Side-chain swaps in a nanobody against a putative gamma-glutamylcyclotransferase

The target is a putative gamma-glutamylcyclotransferase from Planctomycetota.

Target sequence: MNLFTYGSLMFDEVWSRLVHGAYVKRAARLRGFARRRVQGDVYPVIVRSHDGDWVDGVVYFDIDPDDLRRLDLFEADAYDRQSHVILVEGCEEHWADAYVLKDGYRHMIHDCQWDPQWFEREALPIFLGNYRGFH

Starting nanobody, numbered sequentially along the chain: DVQLVESGGGLVQPGGSLRLSCAASESLSPFNSMAWYRQGPGEQRELVAVITLSGNSDYADSVKGRFTISRDNAKNMVYLLMSNLRPEDTAVYYCNRLLHGPWGQGTQVTVSS

Predicted complex (target, then binder):
């Protein structure tokens, strides 16, 4: 199973604290979704949008089931993990799962766009607390 | 910002039990799993247990079968029930959102005869 990521999981600093395996990753795009910021938090969500919208992200290939469980625990309860077709490096179609905001939580979307560069600058230091993950 | 306060630590004999509490200042988010961490003397802080808002959980191998994470969403509480405690469980225990800092004061657990 492949996983398309569009937020915090795109960054090695977050990813490496959650998963035990090593995975091939590539730049990818997801059509028909919009990425927005969550009210009161640093995370983005994606929601269904019109076909002209795209979300830029990263796909990780062939995720091990144990690591998928760790990723699901990190994403918690606000998302449904859904299968969608993605475009890898602009040219290859693949199936991948993505964490899509549950309809019941649409009220938590902020008006502001989510910016990966802002997240890297402002939010990643919060995640970089000194600790060991599960071992 | 949610404020998190740990309590319930103390001195206990090997084989004993303790229940740690984590009080949150407001309702916990469906976007964040809650976690217990610990830091022993001279050691790096380590993740002990994780729980989602809906109750899905996981544990470090060293505590599986002895520790139970739980939560009471109506009271904004997260708990860690520690059973069959061992000297190596001696640490300061911290509650936080998964992958988040900064850290509070924590609560000291000492397992000694």
């Amino acid at each position: 199973m492949n996983l398309f990521t569009y937020g915090s999981l795109m960054f090695d600093e977050v990813w490496s604290r959650l998963v035990h395996g090593a995975y091939v990753k590539r730049a990818a795009r997801l059509r028909g979704f919009a990425r927005r910021r969550v009210q009161g938090d640093v995370y983005p969500v994606i929601v269904r949008s019109h076909d002209g919208d795209w979300v830029d992200g990263v796909v990780y290939f062939d995720i091990d089931p144990d690591d998928l469980r760790r990723l699901d625990l990190f994403e918690a309860d606000a998302y449904d993990r859904q299968s969608h077709v993605i475009l890898v490096e602009g040219c290859e179609e693949h199936w991948a799962d993505a964490y899509v905001l549950k309809d019941g939580y649409r009220h938590m979307i902020h008006d502001c766009q989510w910016d990966p560069q802002w997240f890297e600058r402002e939010a990643l230091p919060i995640f970089l607390g000194n600790y060991r993950g599960f071992h | 910002d949610v404020q998190l306060v740990e309590s319930g630590g103390g001195l206990v004999q090997p084989g004993g039990s303790l229940r740690l509490s984590c009080a949150a200042s407001e309702s916990l988010s469906p976007f964040n799993s809650m976690a217990w961490y610990r830091q022993g003397p001279g050691e790096q802080r380590e993740l002990v247990a994780v729980i989602t808002l809906s109750g899905n959980s996981d544990y470090a191998d060293s505590v599986k079968g002895r520790f139970t994470i739980s939560r009471d969403n109506a009271k904004n509480m997260v708990y860690l029930l520690m059973s069959n405690l061992r000297p190596e469980d001696t640490a300061v225990y911290y509650c936080n959102r998964l992958l988040h800092g900064p850290w509070g004061q924590g609560t000291q657990v000492t397992v000694s005869s």

All structures and binding effects here are computed predictions, not laboratory measurements.

1. S57F replaces a serine in the binder's CDR2 whose backbone hydrogen-bonds to target R69. The swap is expected to help, and the variant becomes the baseline. F57 only grazes target L73 and the hydrogen bond is gone, so the contacts do not explain the gain.

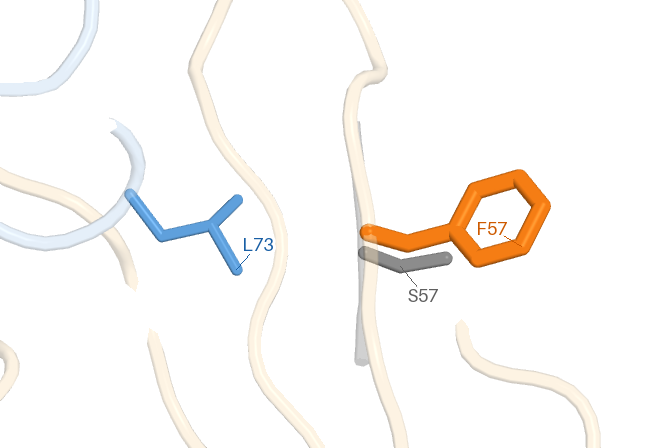
S57F beside target L73, with the old side chain gray, the new one orange and target residues blue. The close-ups each come from a single predicted structure, whose polar contacts are dashed; the discussion ignores those that don't recur across predictions.

2. L99I alters a CDR3 leucine that rests against target R17, L18, F74 and Y131. Computed binding goes down sharply, and leucine stays. I99 meets target Y43, F74 and F127, while the binder's Y37 and Q44 lose packing against target Y131. Isoleucine is similarly hydrophobic but branches nearer the backbone, so shape is the likely problem.

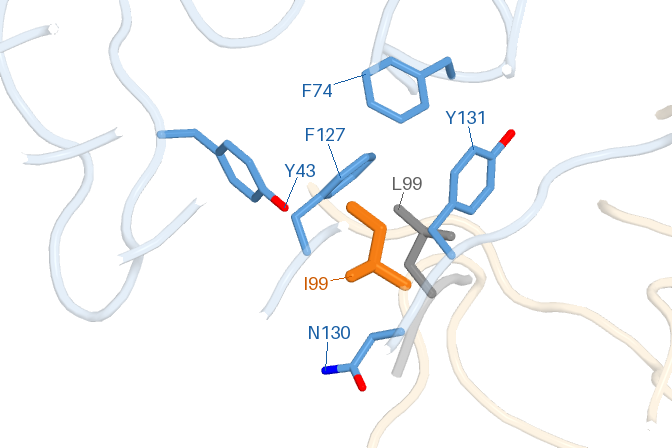
L99I among target Y43, F74, F127 and Y131, with the old binder superposed on the new pose.

3. S33H/T52P changes two neighbors of target L73: S33 in CDR1 hydrogen-bonds to its backbone, and T52 in CDR2 leans against it. The variant comes out far behind in the prediction and is dropped. It has no reliable placement on the target. Histidine may crowd the serine's site, or proline may distort CDR2.

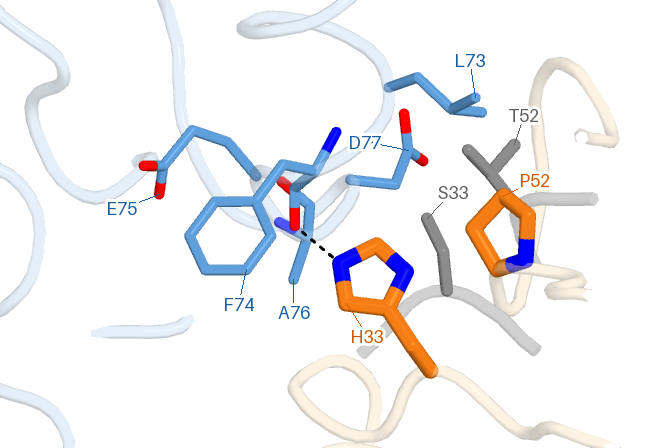
S33H/T52P beside target residues L73 through D77.

4. N56I replaces a CDR2 asparagine that lightly brushes target L73 and D77. Computed binding is about unchanged, and the baseline stands. I56 still only skims L73, suggesting that this position contributes little. Binder Q44 loses its contact with target Y131, and binder R97 its salt bridge to target D41, at no clear net cost.

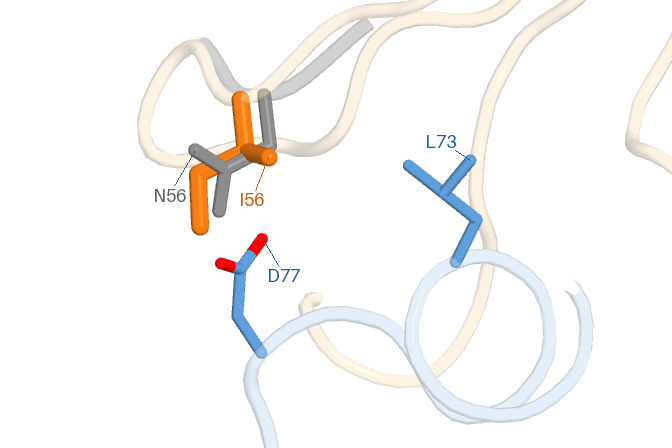
N56I near target L73 and D77.

5. F57P/R97Y replaces the phenylalanine that grazes target L73 and the CDR3 arginine paired with target D41. The variant is expected to be a weaker binder and is set aside. P57 makes no lasting contact, and the backbone of Y97 hydrogen-bonds to target R132. The binder shifts, gaining some contacts but losing others, including the bond from its S33 to target L73. The missing salt bridge or proline's backbone constraint could be responsible.

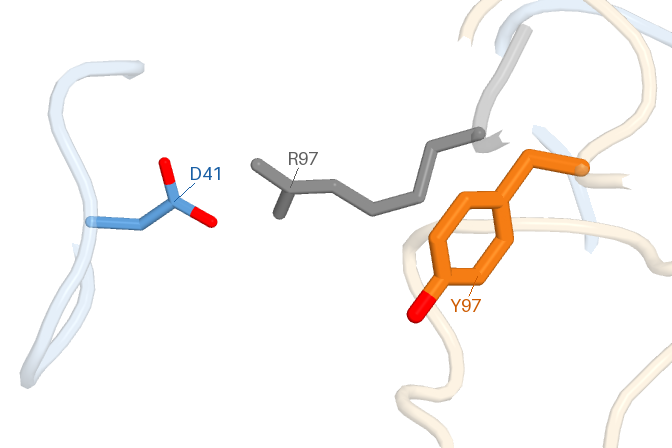
R97Y shown with target D41.

6. N56H/L98E/G101A spans CDR2 and CDR3. N56 brushes target L73 and D77, L98 lies against target F74, and G101 shares a backbone hydrogen bond with target I126. The variant comes out ahead in the prediction, and all three swaps enter the baseline. H56 and E98 keep the same partners, while A101 only skims target I126 and F127. Binder P30 and Q44 also lose some packing, leaving no evident structural reason for the gain.

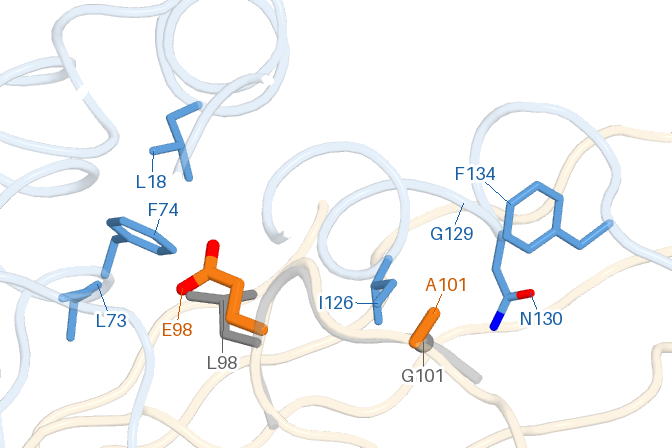
L98E/G101A with target residues including L18, F74 and I126.

7. T52F/L53V/S54T rewrites a stretch of CDR2. T52 touches target L73, while the backbones of L53 and S54, along with the S54 hydroxyl, hydrogen-bond to target D77. The variant is far inferior by the score and is discarded. No dependable complex emerges. A bulky ring or the added branching near the backbone may keep the loop from closing around the aspartate.

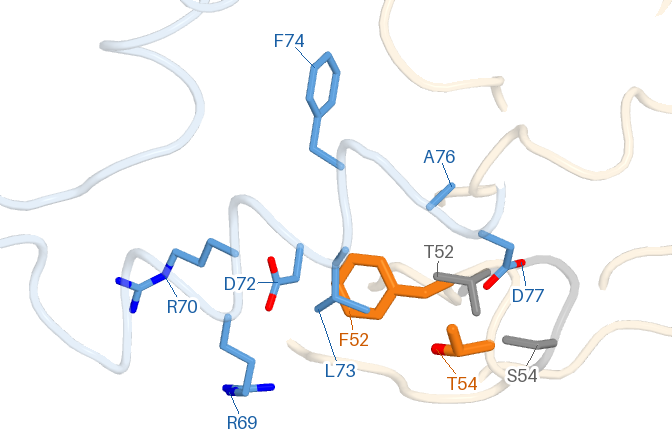
T52F/S54T overlaid on the baseline pose, near target L73, A76 and D77.

8. P30T/S54A/P102A touches all three loops. P30 makes backbone hydrogen bonds with target D77 and A78 and rests on target Y105; S54 bonds to D77; P102 has no consistent partner. The swaps are expected to hurt greatly and are not kept. The binder's position becomes uncertain. Losing the rigidity of P30 or the hydroxyl of S54 plausibly loosens the network around D77.

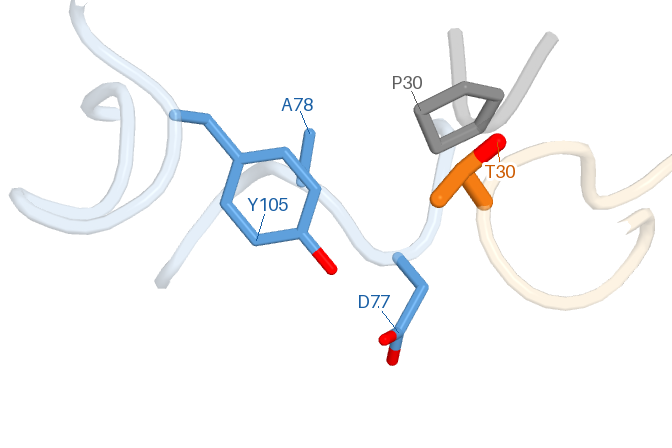
P30T beside target D77, A78 and Y105.

9. L53N/D58Q changes two CDR2 residues. L53 bonds through its backbone to target D77, and D58 contacts target L73 and forms a salt bridge with target R69. Computed binding goes down, so the baseline holds. N53 preserves the backbone bond, but neutral Q58 lies against target L73 and F134 without the salt bridge. The lost charge pair is a likely cause, although neither swap is tested alone.

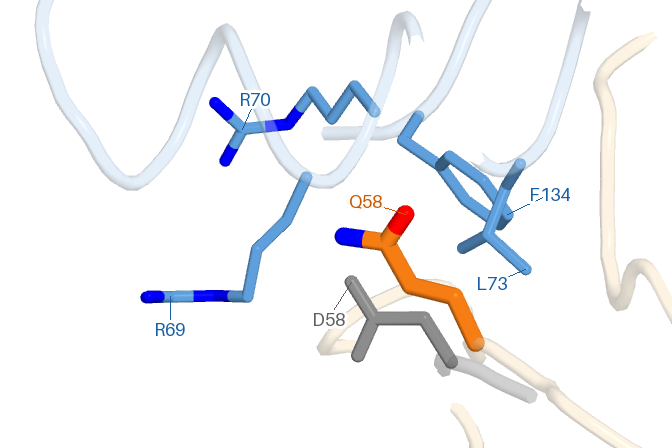
D58Q among target R69, R70, L73 and F134.

10. N32F/A101K replaces a CDR1 asparagine that hydrogen-bonds to target Y43 and the CDR3 alanine that skims target I126 and F127. The variant is expected to be a stronger binder and becomes the baseline. F32 makes only glancing contact with target D41, F74 and A76. K101 hydrogen-bonds to the target backbone at P125 and I126 and lies along I126, F127 and L128. Binder Y37 and R45 also reach L128. Lysine's long aliphatic stem and polar tip seem well suited to this stretch, though F32 may contribute too.

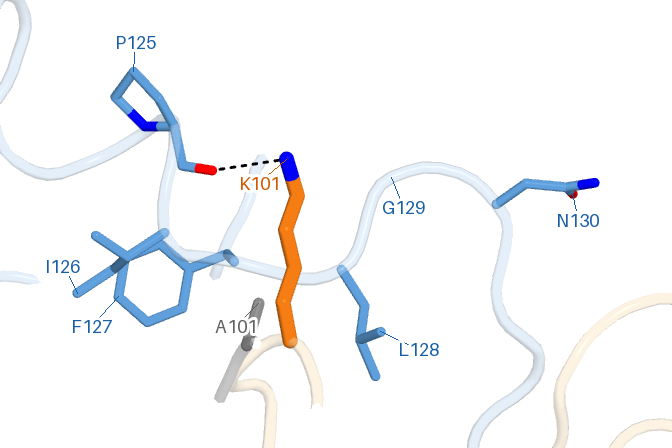
A101K alongside target residues P125 through N130.

11. L99F enlarges the CDR3 leucine, which now nestles among target V14, L18, F74, F127 and Y131 and shares a backbone hydrogen bond with target L128. The variant falls far behind in the prediction, and L99 is retained. F99 reaches much the same hydrophobic patch but loses V14 and the backbone bond, and binder Y37 and R45 let go of L128. Together with L99I, this suggests that the site selects for leucine's size and shape.

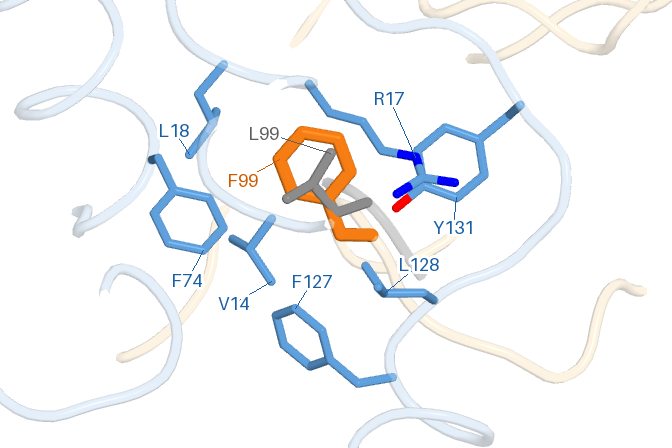
L99F among target V14, R17, L18, F74, F127, L128 and Y131.

12. P30V/F31V/S33D reworks CDR1. P30 engages target D77, A78 and Y105; F31 sits among target V38, A78, Y79, L101 and M108; S33 bonds to the backbone of target L73. Computed binding drops steeply, and the baseline is unchanged. The variant cannot be placed with confidence. Valine may underfill the phenylalanine's pocket, charged aspartate cannot donate a hydrogen bond as serine can, and losing proline may relax the loop.

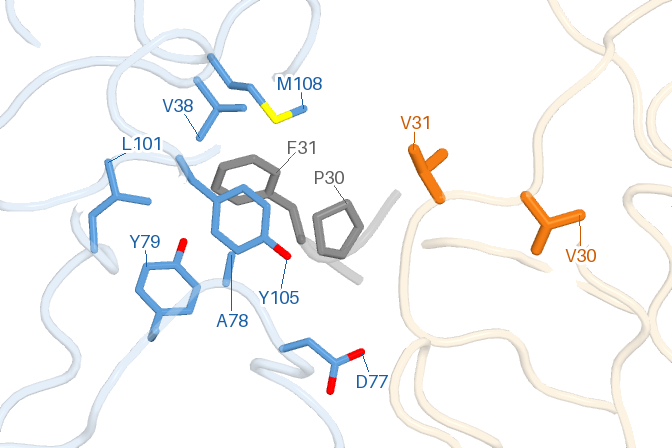
P30V/F31V overlaid on the baseline pose, with target residues including V38, Y79, Y105 and M108.

13. H56N/E98L restores two starting residues. H56 grazes target L73, and E98 rests against target F74. The variant is superior by the score and is carried forward. N56 remains peripheral, L98 touches both L18 and F74 of the target, and binder T52 regains its contact with L73. Leucine probably suits this nonpolar surface better than a carboxylate does. The gain in variant 6 may therefore have arisen despite L98E, although the surrounding sequence has since changed.

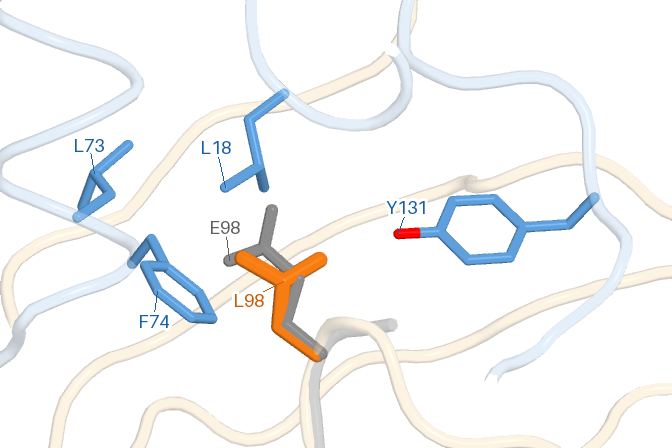
E98L among target L18, L73, F74 and Y131.

14. P30I/L53I/S54R changes three residues that all hydrogen-bond to target D77, with P30 also touching target A78 and Y105. The variant is expected to be a much weaker binder and is dropped. No trustworthy binding geometry results. Arginine could in principle pair with aspartate, but may be too long for the serine's place, and either isoleucine could disturb its loop.

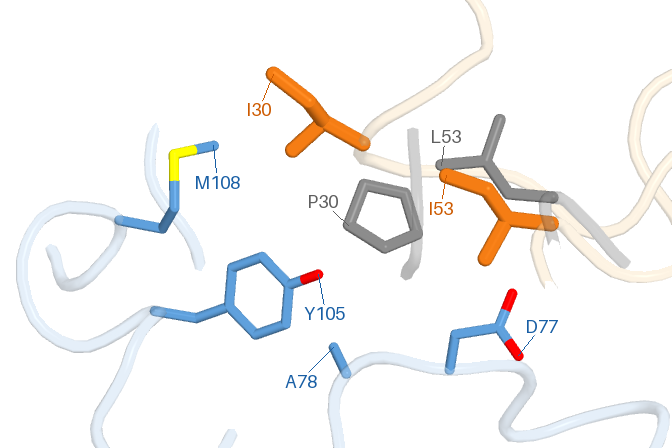
P30I/L53I superposed on the baseline pose, near target D77, A78, Y105 and M108.

15. S33I/Y59P/R97P alters one residue in each loop. S33 bonds to the backbone of target L73, Y59 brushes target F134, and R97 pairs with target D41 while lying against target Y43. The swaps are expected to hurt severely and are rejected. The model settles on no convincing complex. The hydroxyl and the positive charge are both removed, and the prolines may disrupt the adjoining strands, but these effects cannot be separated.

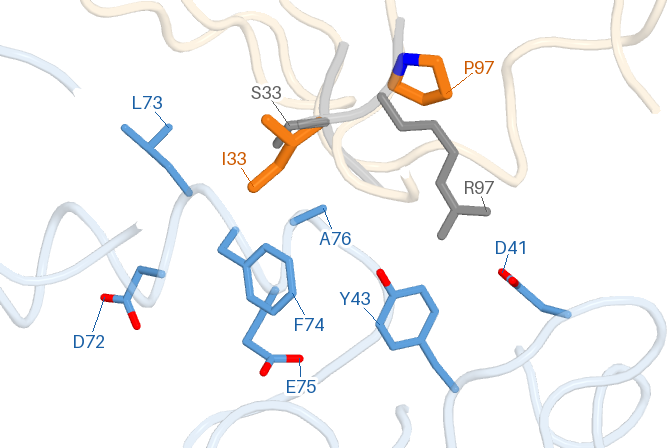
S33I/R97P overlaid on the baseline pose, with target residues including D41, Y43 and L73.

The best design is variant 13, which differs from the start by N32F/S57F/G101K. It comes out far ahead of the start in the prediction, and its interface is modelled with confidence.

Final sequence: DVQLVESGGGLVQPGGSLRLSCAASESLSPFFSMAWYRQGPGEQRELVAVITLSGNFDYADSVKGRFTISRDNAKNMVYLLMSNLRPEDTAVYYCNRLLHKPWGQGTQVTVSS

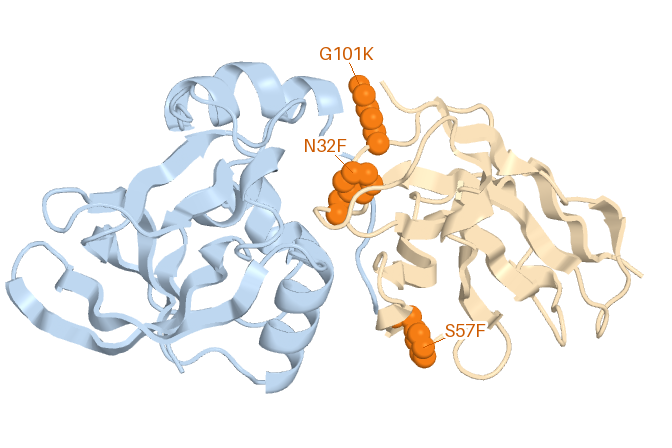
The final complex, with the target pale blue, the binder pale orange and the N32F/S57F/G101K side chains as orange spheres.

Against this target, the predictions favor closely fitted hydrophobic side chains. The clearest case is binder L99, against target V14, F74 and F127. Beside it, binder L98 covers target L18 and F74, while the ring of binder F31 fills the site around target V38, Y79 and M108. The framework contributes too, with Y37, Q44, R45, L47 and V50 holding the target's tail from Y131 to F134.

The favored polar arrangement keeps binder P30, L53 and S54 bonded to target D77, a small hydrogen-bond donor at binder position 33, and the salt bridges from binder D58 to target R69 and from binder R97 to target D41. This evidence comes largely from combined swaps, so it is less certain for any one position. Gains appear at the margins, with phenylalanine at binder position 57 and the pairing of F32 with K101, whereas position 56 seems tolerant.

The predictions argue against isoleucine or phenylalanine at binder position 99, against combinations that disturb the loops around target D77 or replace the salt-bridging residues, and against new prolines in CDR2 or CDR3, which appear only in variants that fall behind.